Engineer: The target is Trafficking protein particle complex subunit 3 from Dictyostelium discoideum: MSKKYDKLGNDVFNKVEKINSELFTLTYGALVTQLIKDYEDIEQVNIKLEQMGYNIGIRLIEEFLAKSGIGRCSDFIETAEVIAKVGFKMFLGVNAHVGDWDANRKEFHLTIEDNPLIDFVELPDQYKHKLYYSNILCGVMRGALEMVQMKVKCTFVKCTLSDDSTSEIKVVLEEVLSDMIPVGYD

The starting minibinder is: MEEIIRKLRGLIARLLDDGDEAAVDEIVELAKEAAREFPGPKQVSAVLLYNIAFDAYEIIKKVR

Co-folded model of the target and the binder:
């Protein structure tokens, strides 16, 4: 199953127009710095990054589906693998790893071993465990998944910028939306 | 590469300090040019950069 998505992720990444991650990291870092200046409360920076990600995810889902050729996933387990192997690869050029499923298959963790957003970044001690520098990723997943009828909550639970051994995002399925109006509506 | 980074910092300043919408496309085009001239070992999608720069512009526009 994930072997199929590994190949698809690589194929899609080969097709998209690419830039060097260093320039991406510099641009993103300048935005985060500006938000810190503008909001002073670090939690507002986290919230704003997630909100920006949400809007981006809504816009990116159409290109993702078109470029990947992925249709409807059969369940949340398949959805998690698509995110980790196709989504992360297509946009960030890296894979994530899916793990730590709960018993009801409603929660998993994404491990991101090589996050280009945080390359060349050091957090001052005052922000460790308070600022989630890559929180935009949580928003992107929330926005994209909501457009395919899955309401999720995504939160960082570990971050290497805060001296954790890995970066991990917890993804919780809160609701599968069934209010799409189909042909033959009840 | 040093010249490209200097240009990028200038464009980012136009985007964030001046709220200049034209800087969005200029940042992305500079990044594409850099990838052609000096391809690096790690690459990300150009469309992701565009969306980040555009949303940064939208935030600055609302403050101003």
């Amino acid at each position: 199953m994930s072997k199929k998505y590994d190949k698809l992720g690589n194929d899609v990444f080969n097709k998209v127009e690419k830039i060097n991650s260093e320039l991406f990291t510099l641009t993103y870092g300048a935005l985060v710095t500006q938000l810190i200046k503008d909001y002073e409360d670090i939690e507002q920076v986290n919230i704003k990054l997630e909100q920006m990600g949400y809007n981006i995810g809504i816009r990116l889902i159409e290109e993702f589906l078109a470029k990947s050729g992925i249709g409807r996933c059969s369940d949340f387990i398949e959805t998690a693998e698509v995110i980790a192997k196709v989504g992360f690869k297509m946009f960030l050029g890296v894979n994530a790893h899916v793990g730590d499923w709960d018993a009801n298959r409603k929660e998993f963790h994404l491990t991101i071993e090589d996050n280009p957003l945080i390359d060349f970044v050091e957090l001052p001690d005052q922000y460790k465990h308070k600022l989630y520098y890559s929180n935009i990723l949580c928003g992107v997943m929330r926005g994209a998944l909501e457009m395919v009828q899955m309401k999720v909550k995504c939160t960082f639970v570990k971050c290497t910028l805060s001296d954790d051994s890995t970066s991990e995002i917890k993804v919780v399925l809160e609701e599968v939306l069934s209010d799409m109006i189909p042909v033959g509506y009840d | 590469m040093e010249e490209i980074i200097r240009k990028l910092r200038g464009l980012i300043a136009r985007l964030l300090d001046d709220g200049d919408e034209a800087a969005v496309d200029e940042i992305v085009e500079l990044a594409k040019e850099a990838a052609r001239e000096f391809p690096g070992p790690k690459q990300v999608s150009a469309v992701l950069l565009y969306n980040i720069a555009f949303d940064a512009y939208e935030i600055i526009k609302k403050v101003r």

All structures and binding effects discussed here are computed predictions, not laboratory measurements.

Is the first step, I12L with V24I and F54Y, beneficial, detrimental or neutral?

Analyst: Neutral in the prediction, so the start remains the incumbent. Leucine at binder position 12 rests against the target's T27 and A30, as isoleucine does. Position 24 has no steady contact either way, and both rings at 54 only graze target R59.

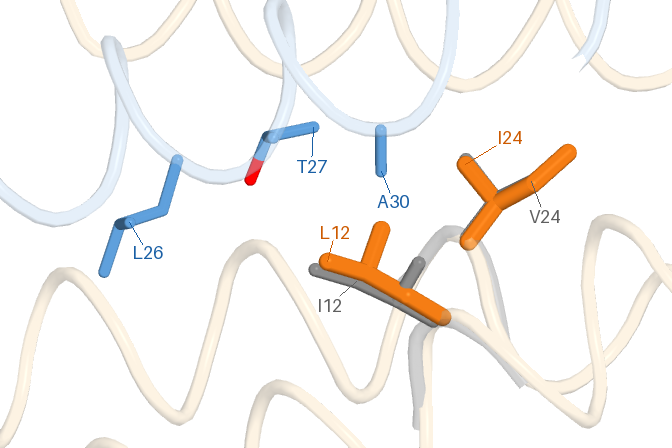
I12L and V24I with target L26, T27 and A30, showing old side chains in gray, new ones in orange and target residues in blue. Here and below, any dashes link polar atoms that lie close in one sampled model; the text counts only contacts that most of the models share.

Engineer: Would R6K with I52F be expected to raise or lower binding?

Analyst: Neither, most likely, and neither is kept. The binder's I52 touches target F24, Y28 and I136, and phenylalanine also reaches T27, L31, M52 and I56. Position 6 stays out of contact. The contacts don't explain why the broader footprint earns nothing.

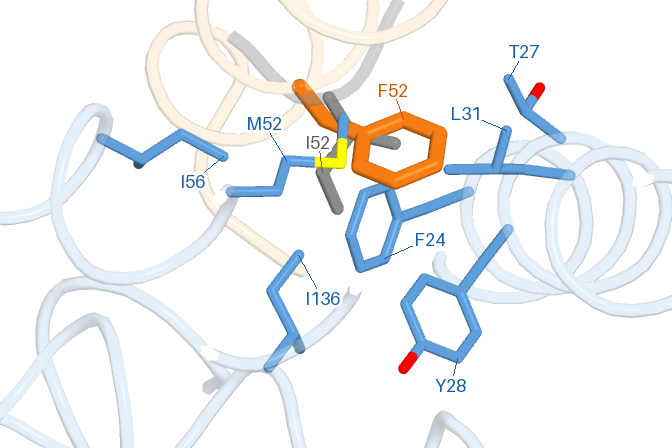
I52F among target F24, Y28, L31, M52 and I136.

Engineer: What do L8S and I12L do to affinity?

Analyst: They are predicted to reduce it, so both are dropped. L8, in the binder's first helix, lies against target L23 and L26, which small, polar serine hardly reaches. Since I12L is tolerated in the first step, losing this hydrophobic contact is the likelier cause.

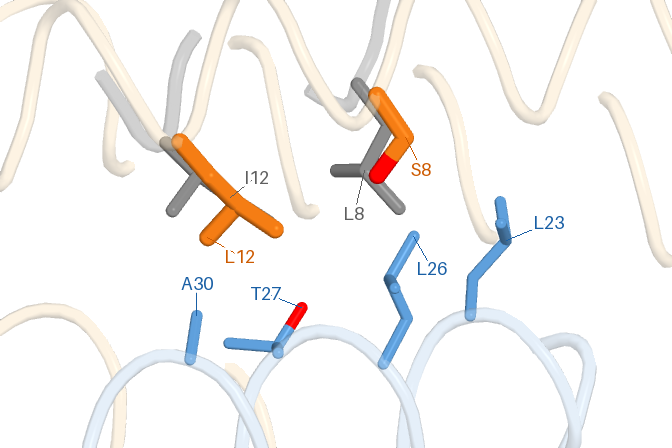
L8S and I12L beside target L23, L26, T27 and A30.

Engineer: Would you expect F38E with Q43R to destabilise the complex?

Analyst: Yes, that is the prediction, and the incumbent stays. Binder residue 38 keeps its backbone hydrogen bond to target N20. Arginine at 43 still meets target K18 and I19 but loses glutamine's hydrogen bond to N20. That loss may matter, as may putting a charge in place of the loop's aromatic ring.

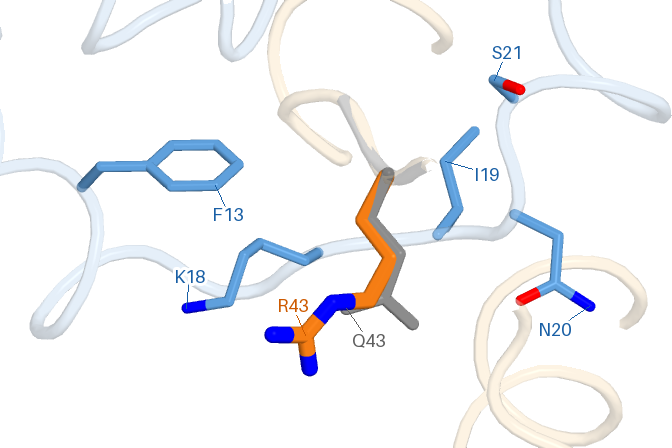
Q43R with target K18, I19 and N20.

Engineer: Would A31G count as affinity-maturing?

Analyst: No, predicted affinity stays flat, and alanine is retained. Glycine gives up the second-helix methyl group's contact with target I19 and gains a backbone hydrogen bond to N20. The binder's loop meanwhile loses its backbone bonds to N20, so the changes may cancel.

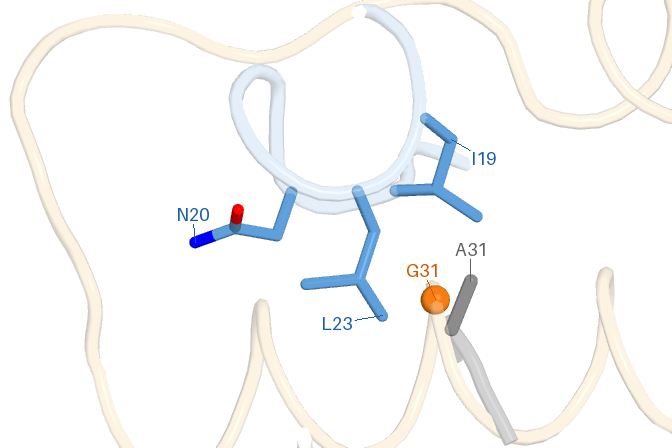
A31G near target I19, N20 and L23.

Engineer: Which label fits F54Y with D55E: beneficial, detrimental or neutral?

Analyst: Beneficial, as modelled, making this the new incumbent. In the binder's third helix, D55 touches target I56 and forms a salt bridge with R59. The longer glutamate keeps both, reaches M52 and hydrogen-bonds to N55. The binder's Y54 also settles against R59. Glutamate's reach plausibly helps, though the mutations aren't separated here.

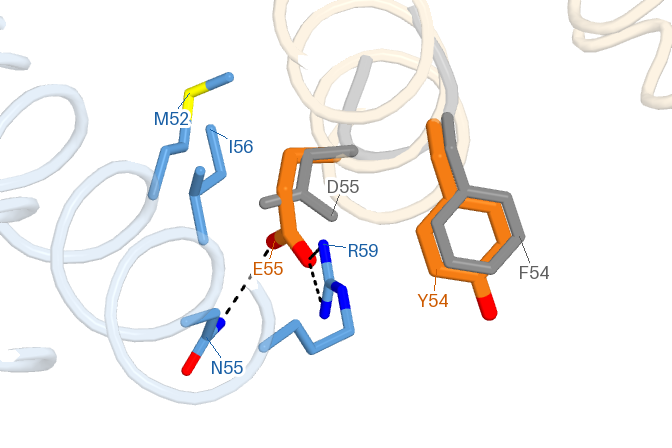
F54Y and D55E with target M52, N55, I56 and R59.

Engineer: Relative to that incumbent, should I60H raise or lower binding?

Analyst: Binding is expected to stay unchanged, so isoleucine remains. It only brushes target Q34 and D38, and histidine finds no steady partner, suggesting there is little to lose here.

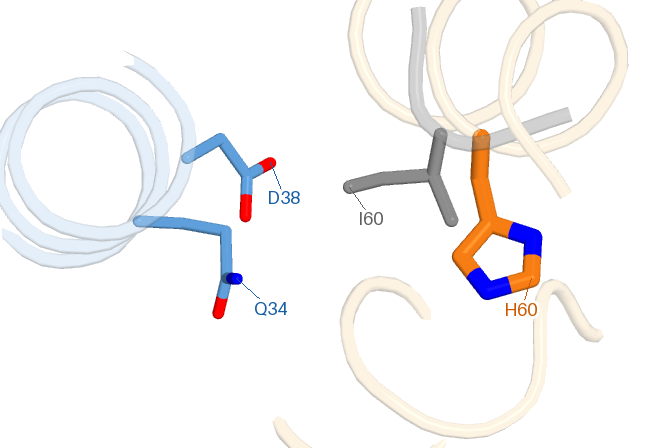
I60H near target Q34 and D38.

Engineer: How does K32D affect affinity?

Analyst: It reduces predicted affinity and is discarded. The binder's K32 lies along target E17 and forms a salt bridge with it. Aspartate puts a negative charge beside that glutamate, probably turning attraction into repulsion.

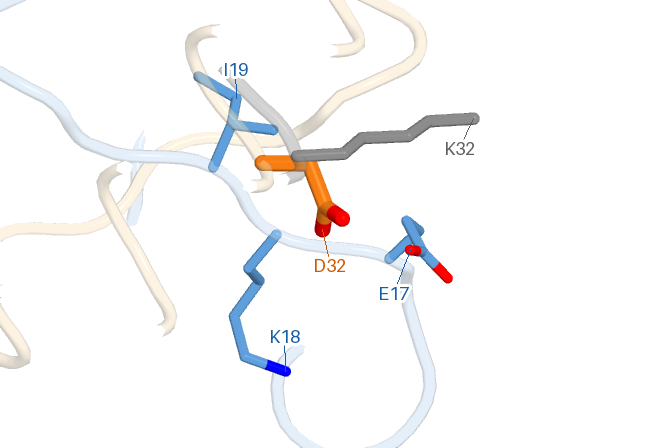
K32D beside target E17, K18 and I19.

Engineer: Would L8F with P41A destabilise the complex?

Analyst: No, computed stability is about the same, and the incumbent stands. Phenylalanine at 8 keeps target L23 but loses L26, while alanine at 41 skims target N20, where proline has no steady contact. Compared with serine, this suggests position 8 needs hydrophobic bulk more than one exact shape.

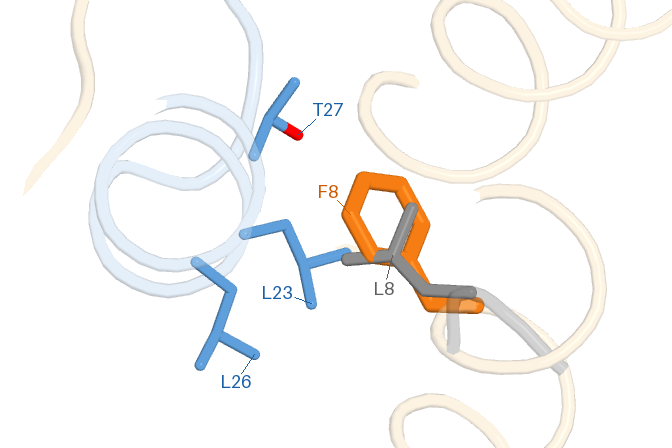
L8F with target L23, L26 and T27.

Engineer: Do I5K, A46G and I52F together mature affinity?

Analyst: No, they erode it in the prediction, and none is kept. Lysine at 5 retains target L26 and adds a salt bridge to E22, and phenylalanine at 52 again spreads widely. Glycine at 46 keeps its backbone bond to target E17 but loses alanine's side-chain contact. Glycine might also loosen the third helix, but no single mutation can be blamed.

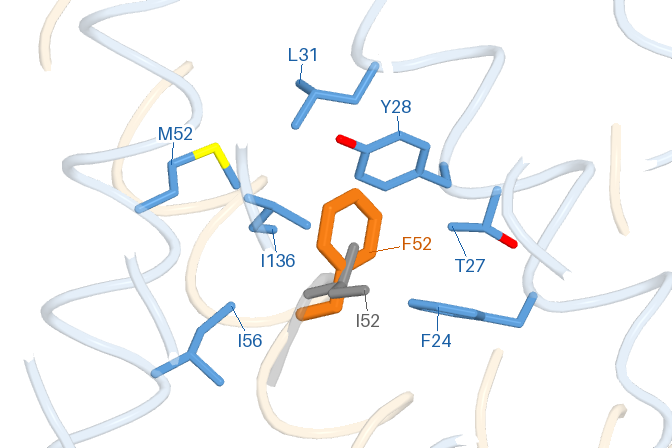
I52F with target F24, T27, Y28, L31 and I56.

Engineer: How would you label I4E, P41Q and V47E together?

Analyst: Beneficial, by prediction, and all three enter the incumbent. Glutamine at 41 gives the loop a hydrogen bond to target N20 that proline lacks. Glutamate at 4 largely withdraws from target L23, while the binder's L30 and A31 gain contact with it. Glutamate at 47 keeps target L60, loses F91 and approaches the like-charged E63, which looks unfavorable. The gains around N20 and L23 may outweigh that, but the credit can't be divided.

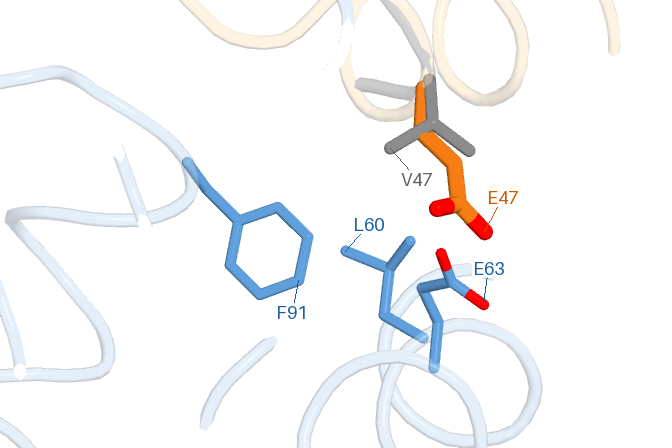
V47E near target L60, E63 and F91.

Engineer: Would E55Y raise or lower binding?

Analyst: Lower it, according to the prediction, so glutamate stays. Tyrosine still lies against target M52, N55 and I56 and touches R59, but the hydrogen bond to N55 and the salt bridge to R59 disappear. This site seems to value those polar interactions over bulk.

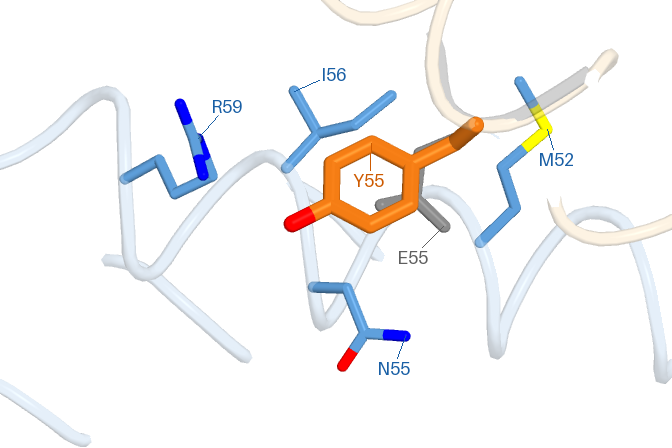
E55Y with target M52, N55, I56 and R59.

Engineer: What does I59Y do to affinity?

Analyst: It raises predicted affinity slightly and is carried forward. Tyrosine keeps isoleucine's contacts with target K48 and M52, extends to L35, D38 and Y39, and hydrogen-bonds to D38. A ring with a polar tip plausibly suits this mixed surface.

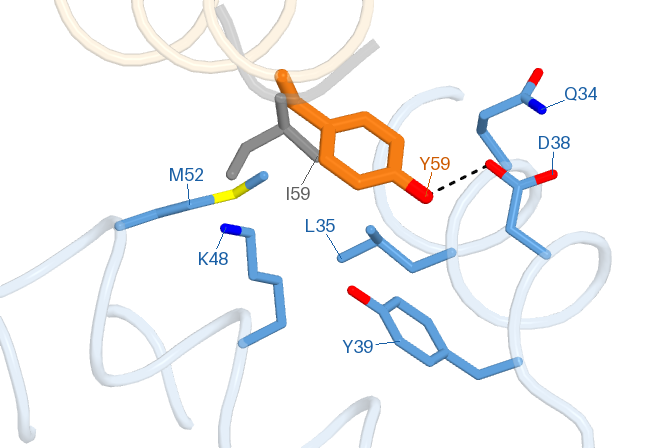
I59Y among target L35, D38, Y39, K48 and M52.

Engineer: Would you expect Q41A, K42R and Y50K to destabilise the complex?

Analyst: No, modelled stability holds level, and the incumbent is unchanged. Alanine at 41 loses the hydrogen bond to target N20. Arginine at 42 keeps lysine's backbone bond to target S21 and salt bridge to D119, adding a bridge to D114 and contact with P116. Position 50 stays off the target. Either gain offsets loss, or neither matters much.

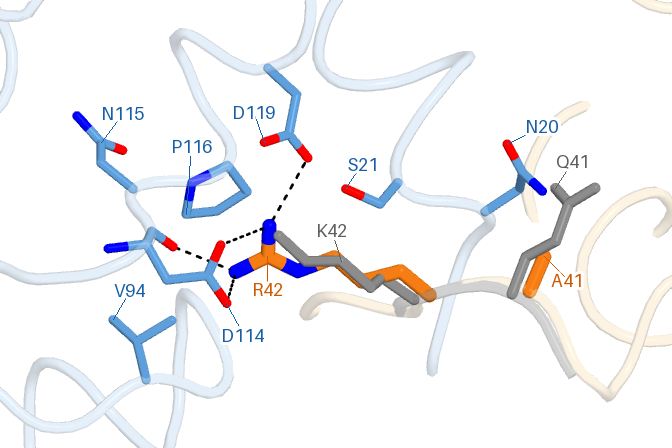
Q41A and K42R with target N20, S21, D114, P116 and D119.

Engineer: Is E4Y with K62E an affinity-maturing step?

Analyst: No, computed affinity stays flat, so neither is adopted. Tyrosine at 4 leans on target L23, which glutamate hardly touches, and position 62 goes from no steady contact to a salt bridge with target K48. Both look helpful, so the contacts leave this result unexplained.

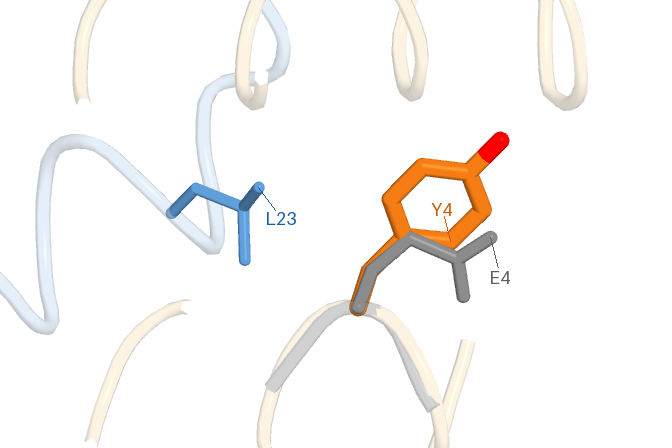
E4Y beside target L23.

Engineer: Is V44M beneficial, detrimental or neutral?

Analyst: Predicted to be neutral, and valine stays. Both residues make the strand's backbone hydrogen bond to target I19 and nestle against F24, L92 and P116. Methionine trades side-chain contact with I19 for S21, apparently doing the same job.

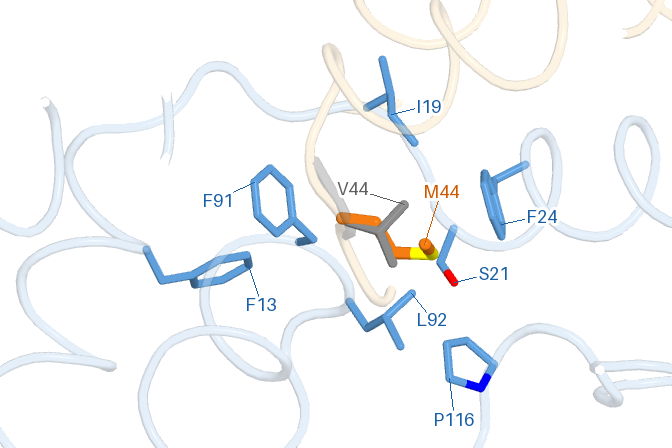
V44M among target I19, S21, F24, L92 and P116.

Engineer: Should M1R raise or lower binding?

Analyst: Neither is expected, so it isn't kept. The binder's terminal methionine only skirts target N20, E22 and L23. Arginine forms a salt bridge with E22, but a charge pair at a potentially mobile chain end may be worth little.

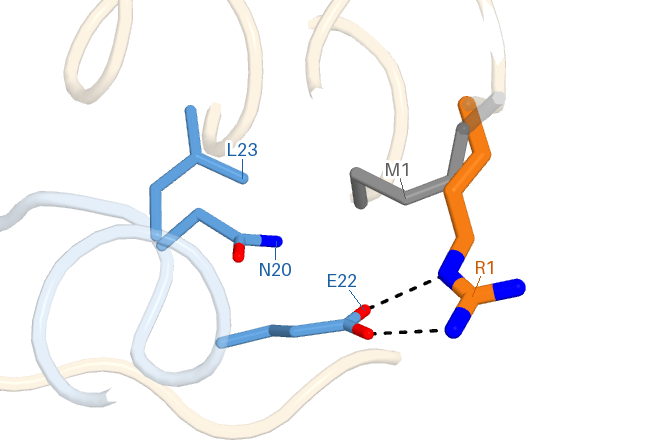
M1R near target N20, E22 and L23.

Engineer: Which design ranks best overall?

Analyst: The one carrying I4E, P41Q, V47E, F54Y, D55E and I59Y. It is predicted to bind far better than the start, with a confidently modelled interface.

Its sequence is: MEEEIRKLRGLIARLLDDGDEAAVDEIVELAKEAAREFPGQKQVSAELLYNIAYEAYEYIKKVR

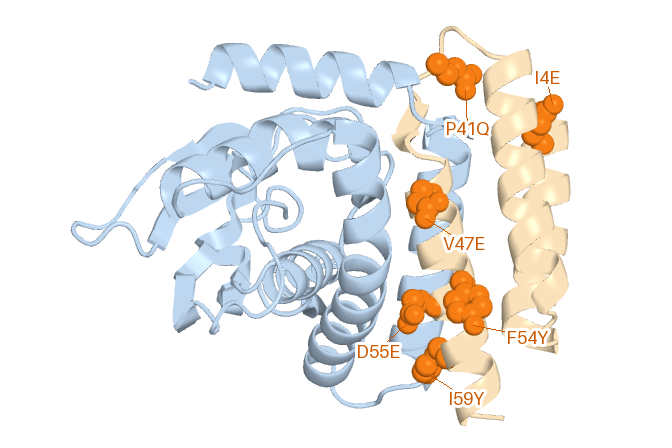
The whole final complex, with the target pale blue, the binder pale orange and side chains that differ from the start as orange spheres.

Engineer: What does this target want from a binder?

Analyst: The predictions favor a hydrophobic center with well-placed polar partners around it. Binder position 8 needs a sizeable nonpolar side chain facing target L23 and L26, while the binder's V44, L48, L49 and I52 gather around target F24. Backbone hydrogen bonds join binder positions 42, 44, 45 and 46 to target S21, I19, F91 and E17, respectively.

Around that center, they favor lysine at 32 opposite target E17, glutamate at 55 reaching target N55 and R59 and, slightly, tyrosine at 59 reaching target D38. Glutamines at 41 and 43 can hydrogen-bond to target N20, though their individual value is uncertain.

They argue against a small polar residue at 8, an acid at 32 and an aromatic replacement for the acid at 55, and less firmly against F38E with Q43R, or I5K with A46G. Extra bulk at 52 and added salt bridges near the binder's ends bring no predicted gain in these variants.